# Nanobody contacts with a bacterial DUF86 domain

The site on this bacterial DUF86 domain-containing protein posed a problem of mixed chemistry. Its helices and loops placed glutamates, lysines and an arginine among tyrosines and leucines, so a nanobody had to cover greasy surface while accommodating charges of both signs. All structures and changes in binding described here were computed, and none was measured.

Target sequence: MTNPSPLPRLTDIVEAIERIYKALGNISTFDDFKTDWQLQWIVERGVEIVSEASRHLSVELKERHPDIPWPKVAGIGNIIRHDYENVSLPIMWRLLEEYLPALEKVCRHELEVEIARRKTQQ

Starting nanobody: QVQLVESGGGLVQPGGSLRLSCVASGFTVDLHAMNWFRQAPGKEREFVAGVRGVGAYTYYADSVKGRFTVSRDDAKNTVYLQMNSLKPEDTGVYYCKRNPAFGGDPLWGQGTQVTVSS

The predicted pose of the binder on its target:
Amino acid sequence: MTNPSPLPRLTDIVEAIERIYKALGNISTFDDFKTDWQLQWIVERGVEIVSEASRHLSVELKERHPDIPWPKVAGIGNIIRHDYENVSLPIMWRLLEEYLPALEKVCRHELEVEIARRKTQQ
Amino acid sequence: QVQLVESGGGLVQPGGSLRLSCVASGFTVDLHAMNWFRQAPGKEREFVAGVRGVGAYTYYADSVKGRFTVSRDDAKNTVYLQMNSLKPEDTGVYYCKRNPAFGGDPLWGQGTQVTVSS
């Protein structure tokens, strides 16, 4: 018996965050974000991917990184899926500014650990 | 003892260059979006340039794009602002800012003066 590898979920998170940052480009303020509907759609999809993938990470992985507010990360995806008309742009912007940098670093670290573990078990 | 300390400001002639440094202590710079702001006398602080993400993605205000380069040296826990082709309009106090994480407050340095004058 084995736990599912976190590799696909961690990869999804890292790639989504990279795409969000590339799409943001030079945008640095909420005012510029809130006036760019194409960017909002890209970020919304990227955040949904991050949120869903995070729900599939193990409790043990999450407990190694208690500074990440995992319930909040998981919760934003549900808001997006059920309340498109009510999705708060300020909430998505806060996630981008405040959560994604640390989340990316954590997920890249865990990805590297998992890749190394699989190589030593081949 | 979380802090940011800027340095490298000074007096320079139009067309000149300066390199600003922002040394961080008490946290690692790649866990946050790190930004430069500036403030001319009598004006509000305005965004200049920033860097975010593990891949060090950079972004710039239109007024400095092509002339300024922001970078991050993770080993030295330092953010730099290379300012080329300086104009009198670039005069001001330059501040390093750490964006908040998880609902906290932003962290600001004390600033460094840049004066572009003949």
């Amino acid at each position: 018996m084995t736990n599912p590898s976190p590799l696909p979920r961690l990869t999804d998170i890292v790639e989504a965050i990279e795409r969000i940052y590339k799409a943001l480009g030079n945008i640095s303020t909420f005012d510029d974000f809130k006036t760019d509907w194409q960017l909002q759609w890209i970020v919304e999809r990227g955040v949904e991917i991050v949120s869903e993938a995070s729900r599939h990470l193990s409790v043990e992985l999450k407990e190694r990184h208690p500074d990440i507010p995992w319930p909040k990360v998981a919760g934003i995806g549900n808001i997006i899926r059920h309340d498109y008309e009510n999705v708060s742009l300020p909430i998505m912007w806060r996630l981008l500014e405040e959560y994604l940098p640390a989340l990316e670093k954590v997920c890249r670290h865990e990805l590297e650990v998992e890749i190394a573990r699989r190589k030593t078990q081949q | 003892q979380v802090q940011l300390v800027e340095s490298g400001g000074g007096l320079v002639q139009p067309g000149g260059s300066l390199r600003l440094s922002c040394v961080a202590s008490g946290f690692t710079v790649d866990l946050h979006a790190m930004n430069w702001f500036r403030q001319a006398p009598g004006k509000e602080r305005e965004f200049v340039a920033g860097v975010r993400g593990v891949g060090a993605y950079t972004y710039y205000a239109d007024s400095v794009k092509g002339r300024f380069t922001v970078s991050r040296d993770d080993a030295k826990n330092t953010v730099y602002l290379q300012m080329n082709s300086l104009k009198p309009e670039d005069t001001g106090v330059y501040y390093c800012k750490r964006n908040p994480a998880f609902g906290g407050d932003p962290l600001w340095g004390q600033g460094t003066q840049v004066t572009v004058s003949s």

Numbering runs sequentially along each chain, without an antibody scheme. Each trial was compared with the baseline, the best design up to that point.

## CDR2 and CDR3 against the helices and loops

Trial 1 changed binder Gly53 to Trp, at a CDR2 position that only grazed target Tyr21 and Glu104. Predicted binding moved sharply downward, and the binder could not be placed reliably. There was probably no room for an indole, or the loop needed glycine's backbone freedom.

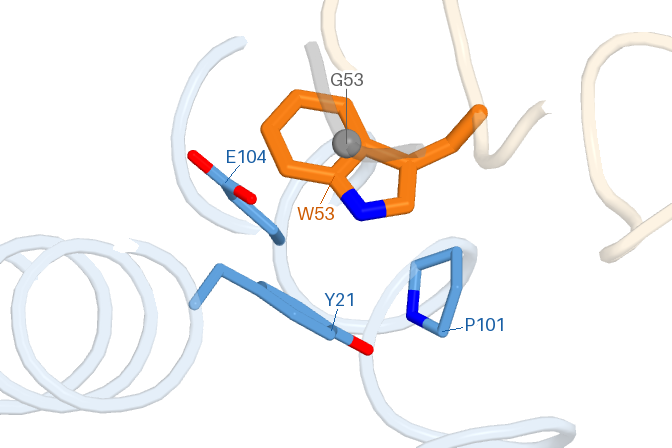
Binder Gly53 to Trp near target Tyr21, Pro101 and Glu104, with the old side chain gray, the new one orange and target residues blue. Each close-up shows one of several predicted models, with close polar atoms joined by dashes; the text goes by what most predictions agree on, which may be fewer bonds.

Trial 2 changed Pro100 to Val in the binder's CDR3, where proline rested against target Glu98. Modelled binding got worse. The pose shifted, valine only brushed target Trp93 and Glu97, and binder Asp30 and Leu31 lost their packing against target Lys105. The cost may have come from this repositioning more than from valine itself.

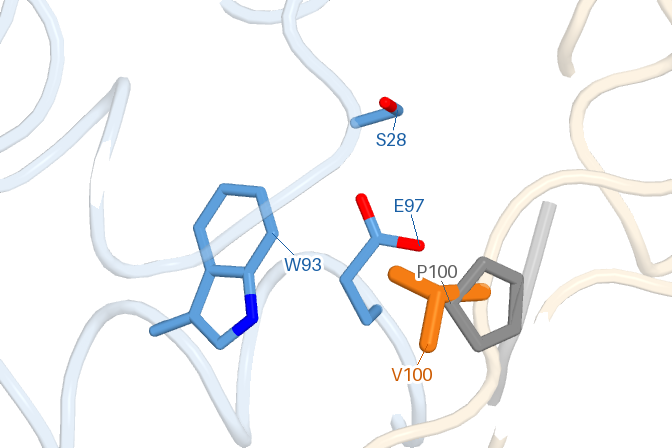
Binder Pro100 to Val with target Ser28, Trp93 and Glu97, the old binder laid onto the new pose.

Trial 3 changed binder Val54 to Lys. This CDR2 valine lay against target Glu104, Lys105 and Arg108, and its backbone hydrogen-bonded to Glu104. The predicted verdict was far worse. Of those contacts, lysine kept only Arg108, suggesting that a long, charged chain could not occupy valine's compact seat.

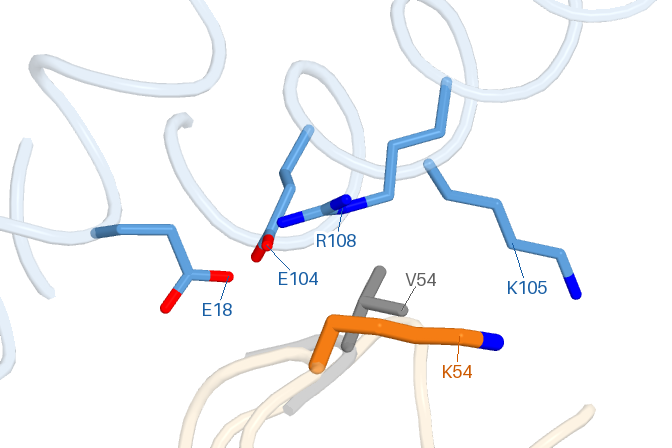
Binder Val54 to Lys with target Glu18, Glu104, Lys105 and Arg108.

Trial 4 combined binder Val54 to Asn, Tyr57 to Trp and Tyr59 to Asn, all in CDR2. Besides the valine's contacts, these positions supplied Tyr57's with target Tyr21 and Lys22, and Tyr59's with target Asn26 and Ser28. The combination was expected to weaken binding greatly. No dependable pose emerged, and no single edit could be blamed.

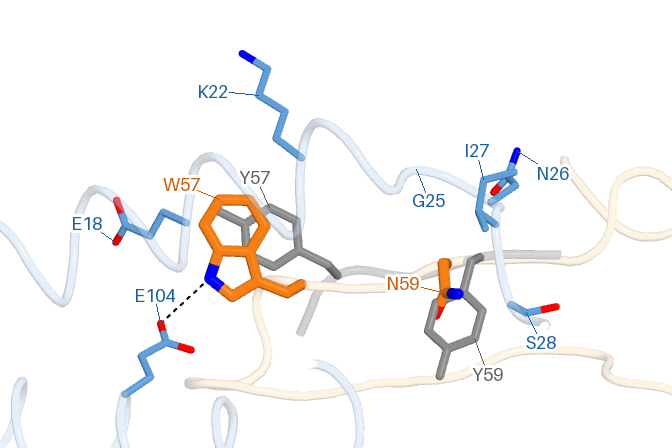
Binder Tyr57 to Trp and Tyr59 to Asn with target Lys22, Gly25, Asn26 and Ser28.

Trial 5 changed binder Gly53 to Pro, again at the edge of target Tyr21 and Glu104. The binder was predicted to bind much less well, and its placement was uncertain. Proline restricts the backbone and tryptophan adds bulk, so both results fitted a tight turn that relied on glycine.

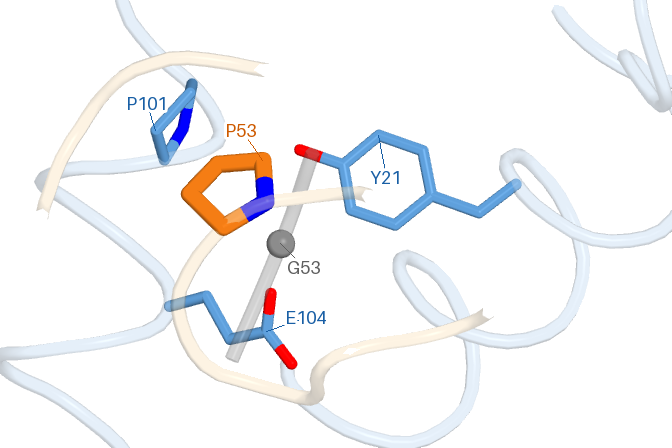
Binder Gly53 to Pro with target Tyr21, Pro101 and Glu104.

Trial 6 changed binder Phe102 to Glu, replacing a CDR3 ring that covered target Ile68, Pro69, Tyr99 and Ala102. Predicted affinity went down. Glutamate left that patch and merely skimmed target Glu98. A carboxylate was probably ill suited to a nonpolar surface bordered by acids.

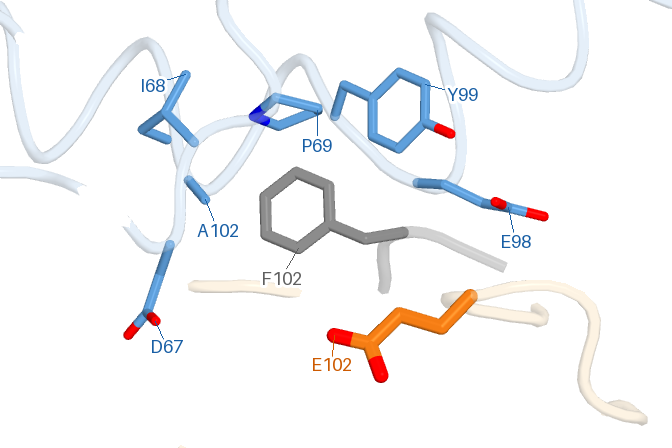
Binder Phe102 to Glu with target Ile68, Pro69, Glu98, Tyr99 and Ala102.

## The central face and its flanks

Trial 7 combined binder Ala33 to Phe in CDR1 with Ala101 to Gly and Phe102 to Ile in CDR3. The alanines had marginal contact with target Pro101 and Glu98, respectively, while Phe102 covered the patch around target Tyr99. Computed binding moved upward, and all three edits entered the baseline.

Binder Phe33 now reached target Tyr21, Leu24, Trp93, Leu96, Glu97 and Pro101. Binder Ile102 lay against target Tyr99, and Gly101 stayed at the fringe. Burial of more nonpolar surface was a plausible reason, although this trial could not divide the credit.

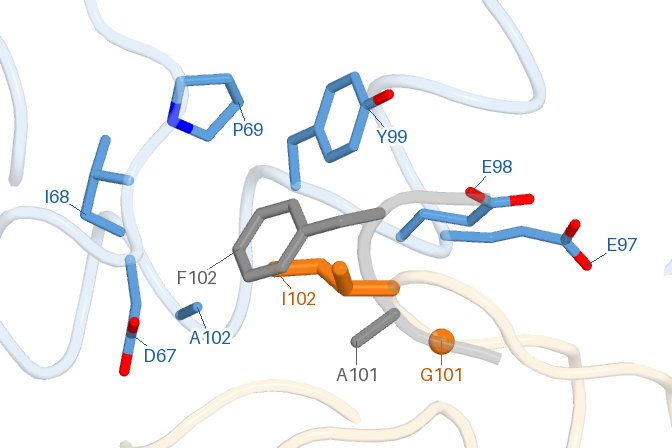
Binder Phe102 to Ile and Ala101 to Gly with target Ile68, Pro69, Glu97, Glu98 and Tyr99.

Trial 8 changed binder Gly55 to Lys, where CDR2 made only glancing contact with target Glu104. Predicted binding got better, and the edit was kept. Lysine lay along target Arg108 despite their like charges, and binder Ile102 gained contact with target Ala102. Packing by lysine's hydrocarbon stem may have outweighed the repulsion.

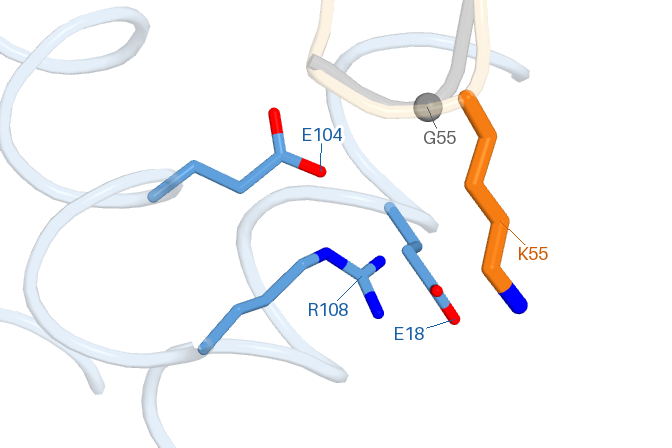
Binder Gly55 to Lys with target Glu18, Glu104 and Arg108.

Trial 9 combined binder Arg52 to Lys, Pro100 to Asn and Ile102 to Phe. Arg52, in CDR2, hydrogen-bonded to the backbone of target Tyr21 and Gly25 and leaned on Tyr21 and Leu24. Pro100 met target Glu97 and Glu98, while Ile102 touched target Ile68, Pro69 and Ala102 and shared a main-chain hydrogen bond with Glu98.

The modelled result was far worse. Lys52 kept its hydrogen bonds but lost target Leu24, Asn100 hydrogen-bonded to target Glu97, and Phe102 lacked the main-chain bond. Any of the edits could have contributed.

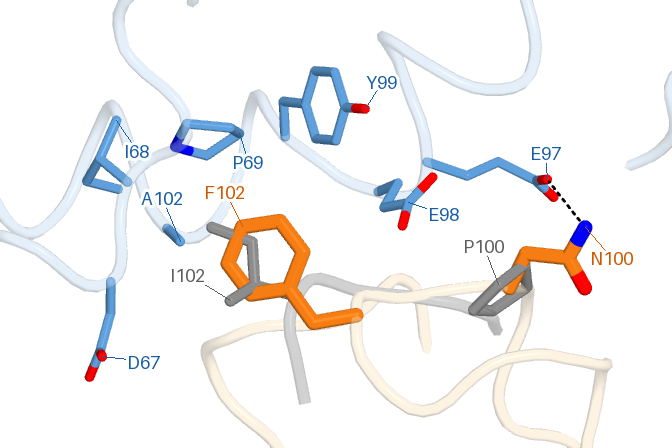
Binder Ile102 to Phe and Pro100 to Asn with target Pro69, Glu97, Glu98, Tyr99 and Ala102.

Trial 10 changed binder Arg52 to Leu alone, at the position bonded to the backbone of target Tyr21 and Gly25. This was expected to weaken binding severely. Leucine still touched Tyr21 but could donate no side-chain hydrogen bonds, and binder Phe33 and Tyr59 also lost contacts. Arginine's combination of reach, flat packing surface and donors probably helped seat its neighbors.

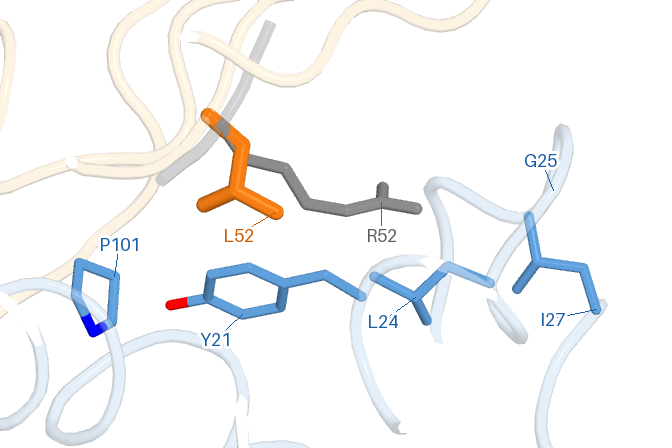
Binder Arg52 to Leu with target Tyr21, Leu24, Gly25 and Ile27.

Trial 11 changed binder Tyr57 to Met, where the ring rested on target Lys22. The variant was predicted to bind about equally well, so tyrosine stayed. Methionine touched both target Tyr21 and Lys22, suggesting that a flexible nonpolar chain could stand in for the ring.

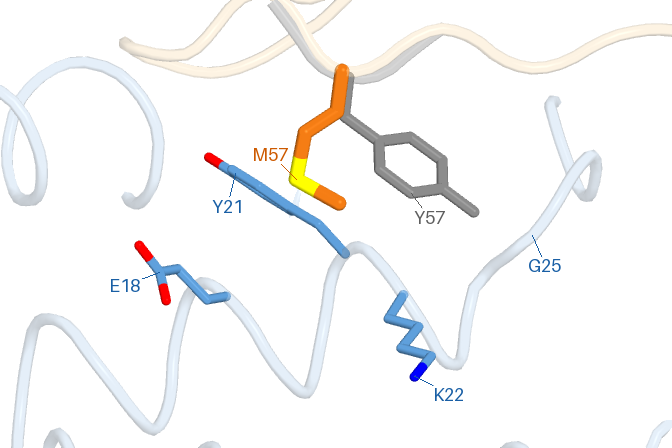
Binder Tyr57 to Met with target Glu18, Tyr21, Lys22 and Gly25.

## CDR3 at the edge of the interface

Trial 12 changed binder Gly104 to Ala, at a CDR3 position with no lasting target contact. Predicted affinity went up, and alanine joined the baseline. It made no steady contact either, and binder Ile102 lost its contact with target Ala102. The contacts did not explain the gain, though alanine may have steadied the loop.

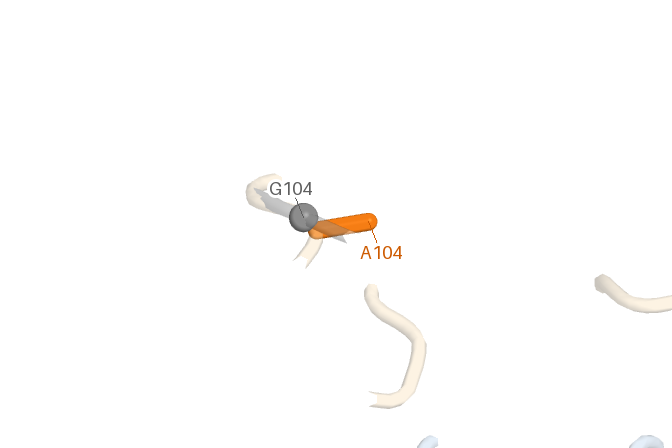
Binder Gly104 to Ala, with no target residue close enough to draw.

Trial 13 changed binder Gly101 to Leu, beside target Glu98, which glycine scarcely reached. Computed binding moved steeply downward. Leucine added no real contact, while binder Pro100 lost Glu98, and binder Ile102 lost target Ile68 and its backbone-to-backbone bond with Glu98. The larger residue probably distorted a loop that had accommodated alanine and glycine.

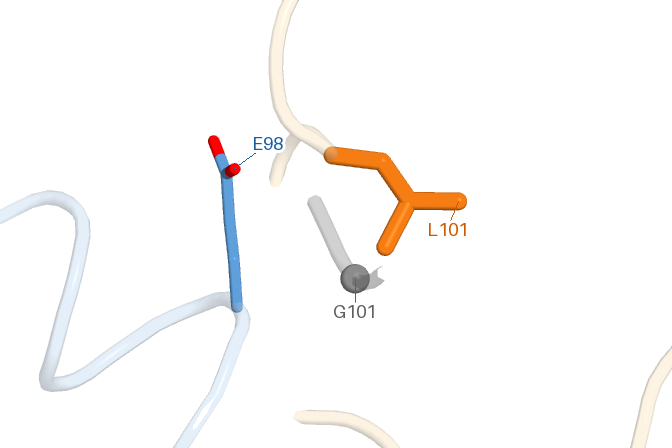
Binder Gly101 to Leu with target Glu98.

## Around target Tyr21 and the Gly25 loop

Trial 14 changed binder Tyr59 to Ser, replacing a ring that lay across target Gly25 and Asn26. Modelled binding got worse. Serine kept only Asn26, and a new salt bridge from binder Lys55 to target Glu18 did not compensate. A broad ring likely covered the exposed loop backbone better.

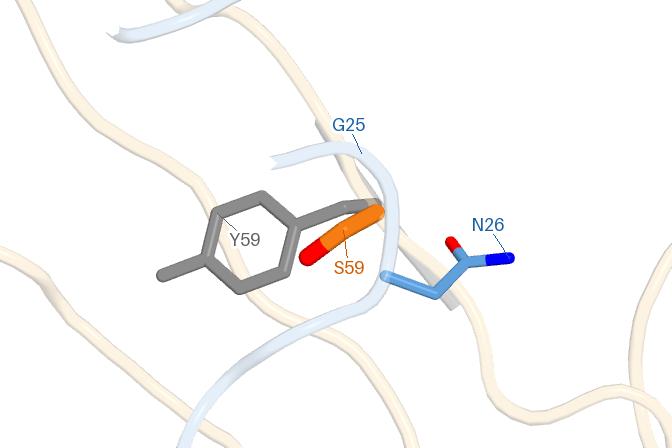
Binder Tyr59 to Ser with target Gly25 and Asn26.

Trial 15 returned binder Phe33 to Ala, at the position contacting target Tyr21, Leu24, Leu96, Glu97 and Pro101. The prediction came out worse. Alanine just reached Pro101, and binder Arg52 exchanged its bond to target Tyr21's backbone for one to Ile27's. This isolated one edit from trial 7 and supported a contribution from the ring.

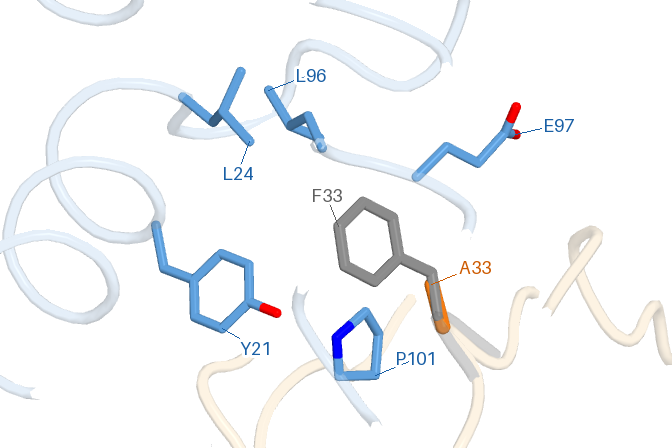
Binder Phe33 to Ala with target Tyr21, Leu24, Leu96, Glu97 and Pro101.

Trial 16 combined binder Phe33 to Ile, Val54 to Ile and Tyr59 to Thr. The old residues contacted, respectively, the target's Leu24 and Leu96 patch, its helix at Glu104, and its Gly25 loop. The set was expected to weaken binding greatly.

Ile54 preserved valine's contacts, and Thr59 hydrogen-bonded to target Gly25's backbone, but Ile33 retained only target Glu97. Binder Ile102 also lost its main-chain bond. The vacated patch was a plausible contributor, although the edits were not separated.

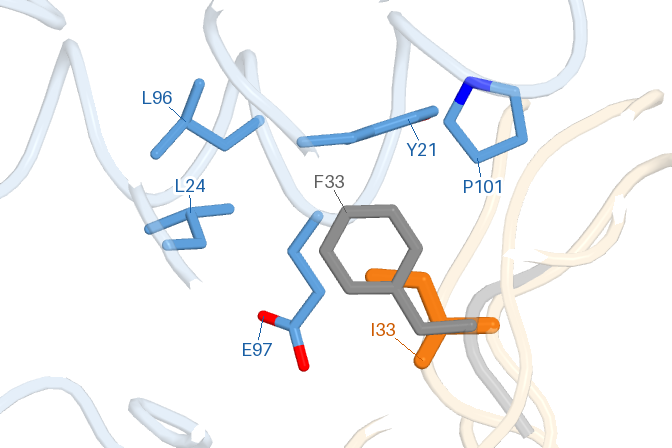
Binder Phe33 to Ile with target Tyr21, Leu24, Leu96, Glu97 and Pro101.

## Around target Glu97

Trial 17 changed binder Pro100 to Ala, where proline sat against target Glu97 and Glu98. The variant was predicted to bind about as well, and proline remained. Alanine kept both contacts, so the ring appeared dispensable in this baseline.

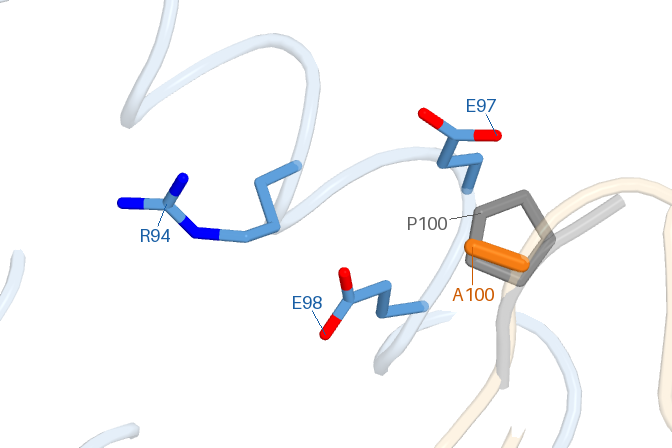
Binder Pro100 to Ala with target Arg94, Glu97 and Glu98.

Trial 18 changed binder Phe33 to Leu, at the ring spanning target Tyr21, Leu24, Leu96, Glu97 and Pro101. Predicted affinity fell. Leucine held Glu97 and Pro101 but missed the rest. Hydrophobicity alone seemed insufficient without phenylalanine's length and flat shape.

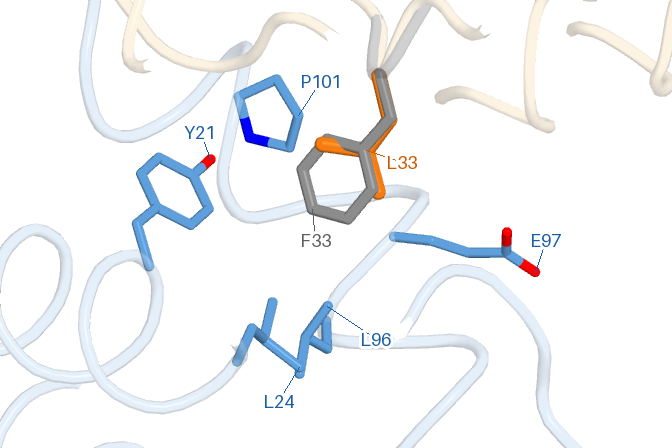
Binder Phe33 to Leu with target Tyr21, Leu24, Leu96, Glu97 and Pro101.

Trial 19 changed binder Pro100 to Ile, again opposite target Glu97 and Glu98. Computed binding moved neither clearly up nor down, leaving the baseline unchanged. Isoleucine kept both contacts. Its tolerance suggested that valine's earlier cost depended on the starting design and its shifted pose, rather than on branching.

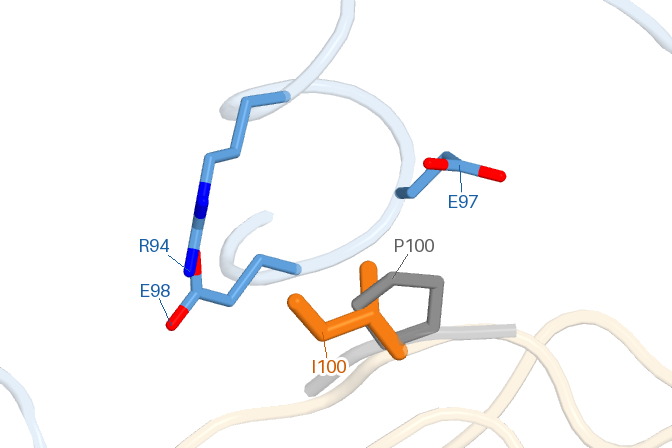
Binder Pro100 to Ile with target Arg94, Glu97 and Glu98.

## The assembled interface

The best design came from trial 12 and carried Ala33 to Phe, Gly55 to Lys, Ala101 to Gly, Phe102 to Ile and Gly104 to Ala. It was predicted to bind far better than the start, with a confidently modelled interface.

Final nanobody: QVQLVESGGGLVQPGGSLRLSCVASGFTVDLHFMNWFRQAPGKEREFVAGVRGVKAYTYYADSVKGRFTVSRDDAKNTVYLQMNSLKPEDTGVYYCKRNPGIGADPLWGQGTQVTVSS

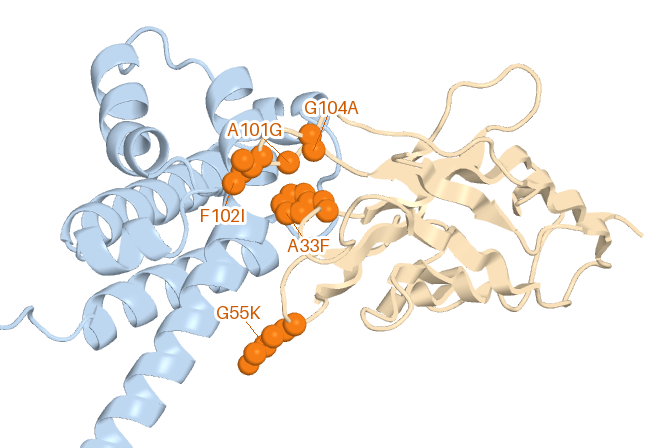
The whole final complex, with the target pale blue, the binder pale orange and side chains that differ from the start as orange spheres.

## What the target wanted from a binder

The predictions favored an aromatic ring at binder position 33, spanning target Tyr21, Leu24, Leu96 and Pro101, with binder Arg52 bonding to the nearby target backbone. They also favored the binder's compact Val54 against target Glu104 and Lys105, Lys55 along target Arg108, and Tyr59 over target Gly25 and Asn26. CDR3 did best with Gly101, Ala104 and a nonpolar residue at 102 facing target Ile68, Pro69 and Tyr99.

Binder position 57 accepted methionine, and position 100 accepted alanine or isoleucine in the improved design. Binder Asp30's salt bridge to target Lys105, Asn99's hydrogen bond to target Glu97 and Tyr60's backbone bond to target Asn26 were present in both the start and the final design, but were never tested directly.

In the binder, the predictions argued against bulk or proline at Gly53, leucine at 52 or 101, lysine at 54, glutamate at 102, and trimming away the rings at 33 and 59.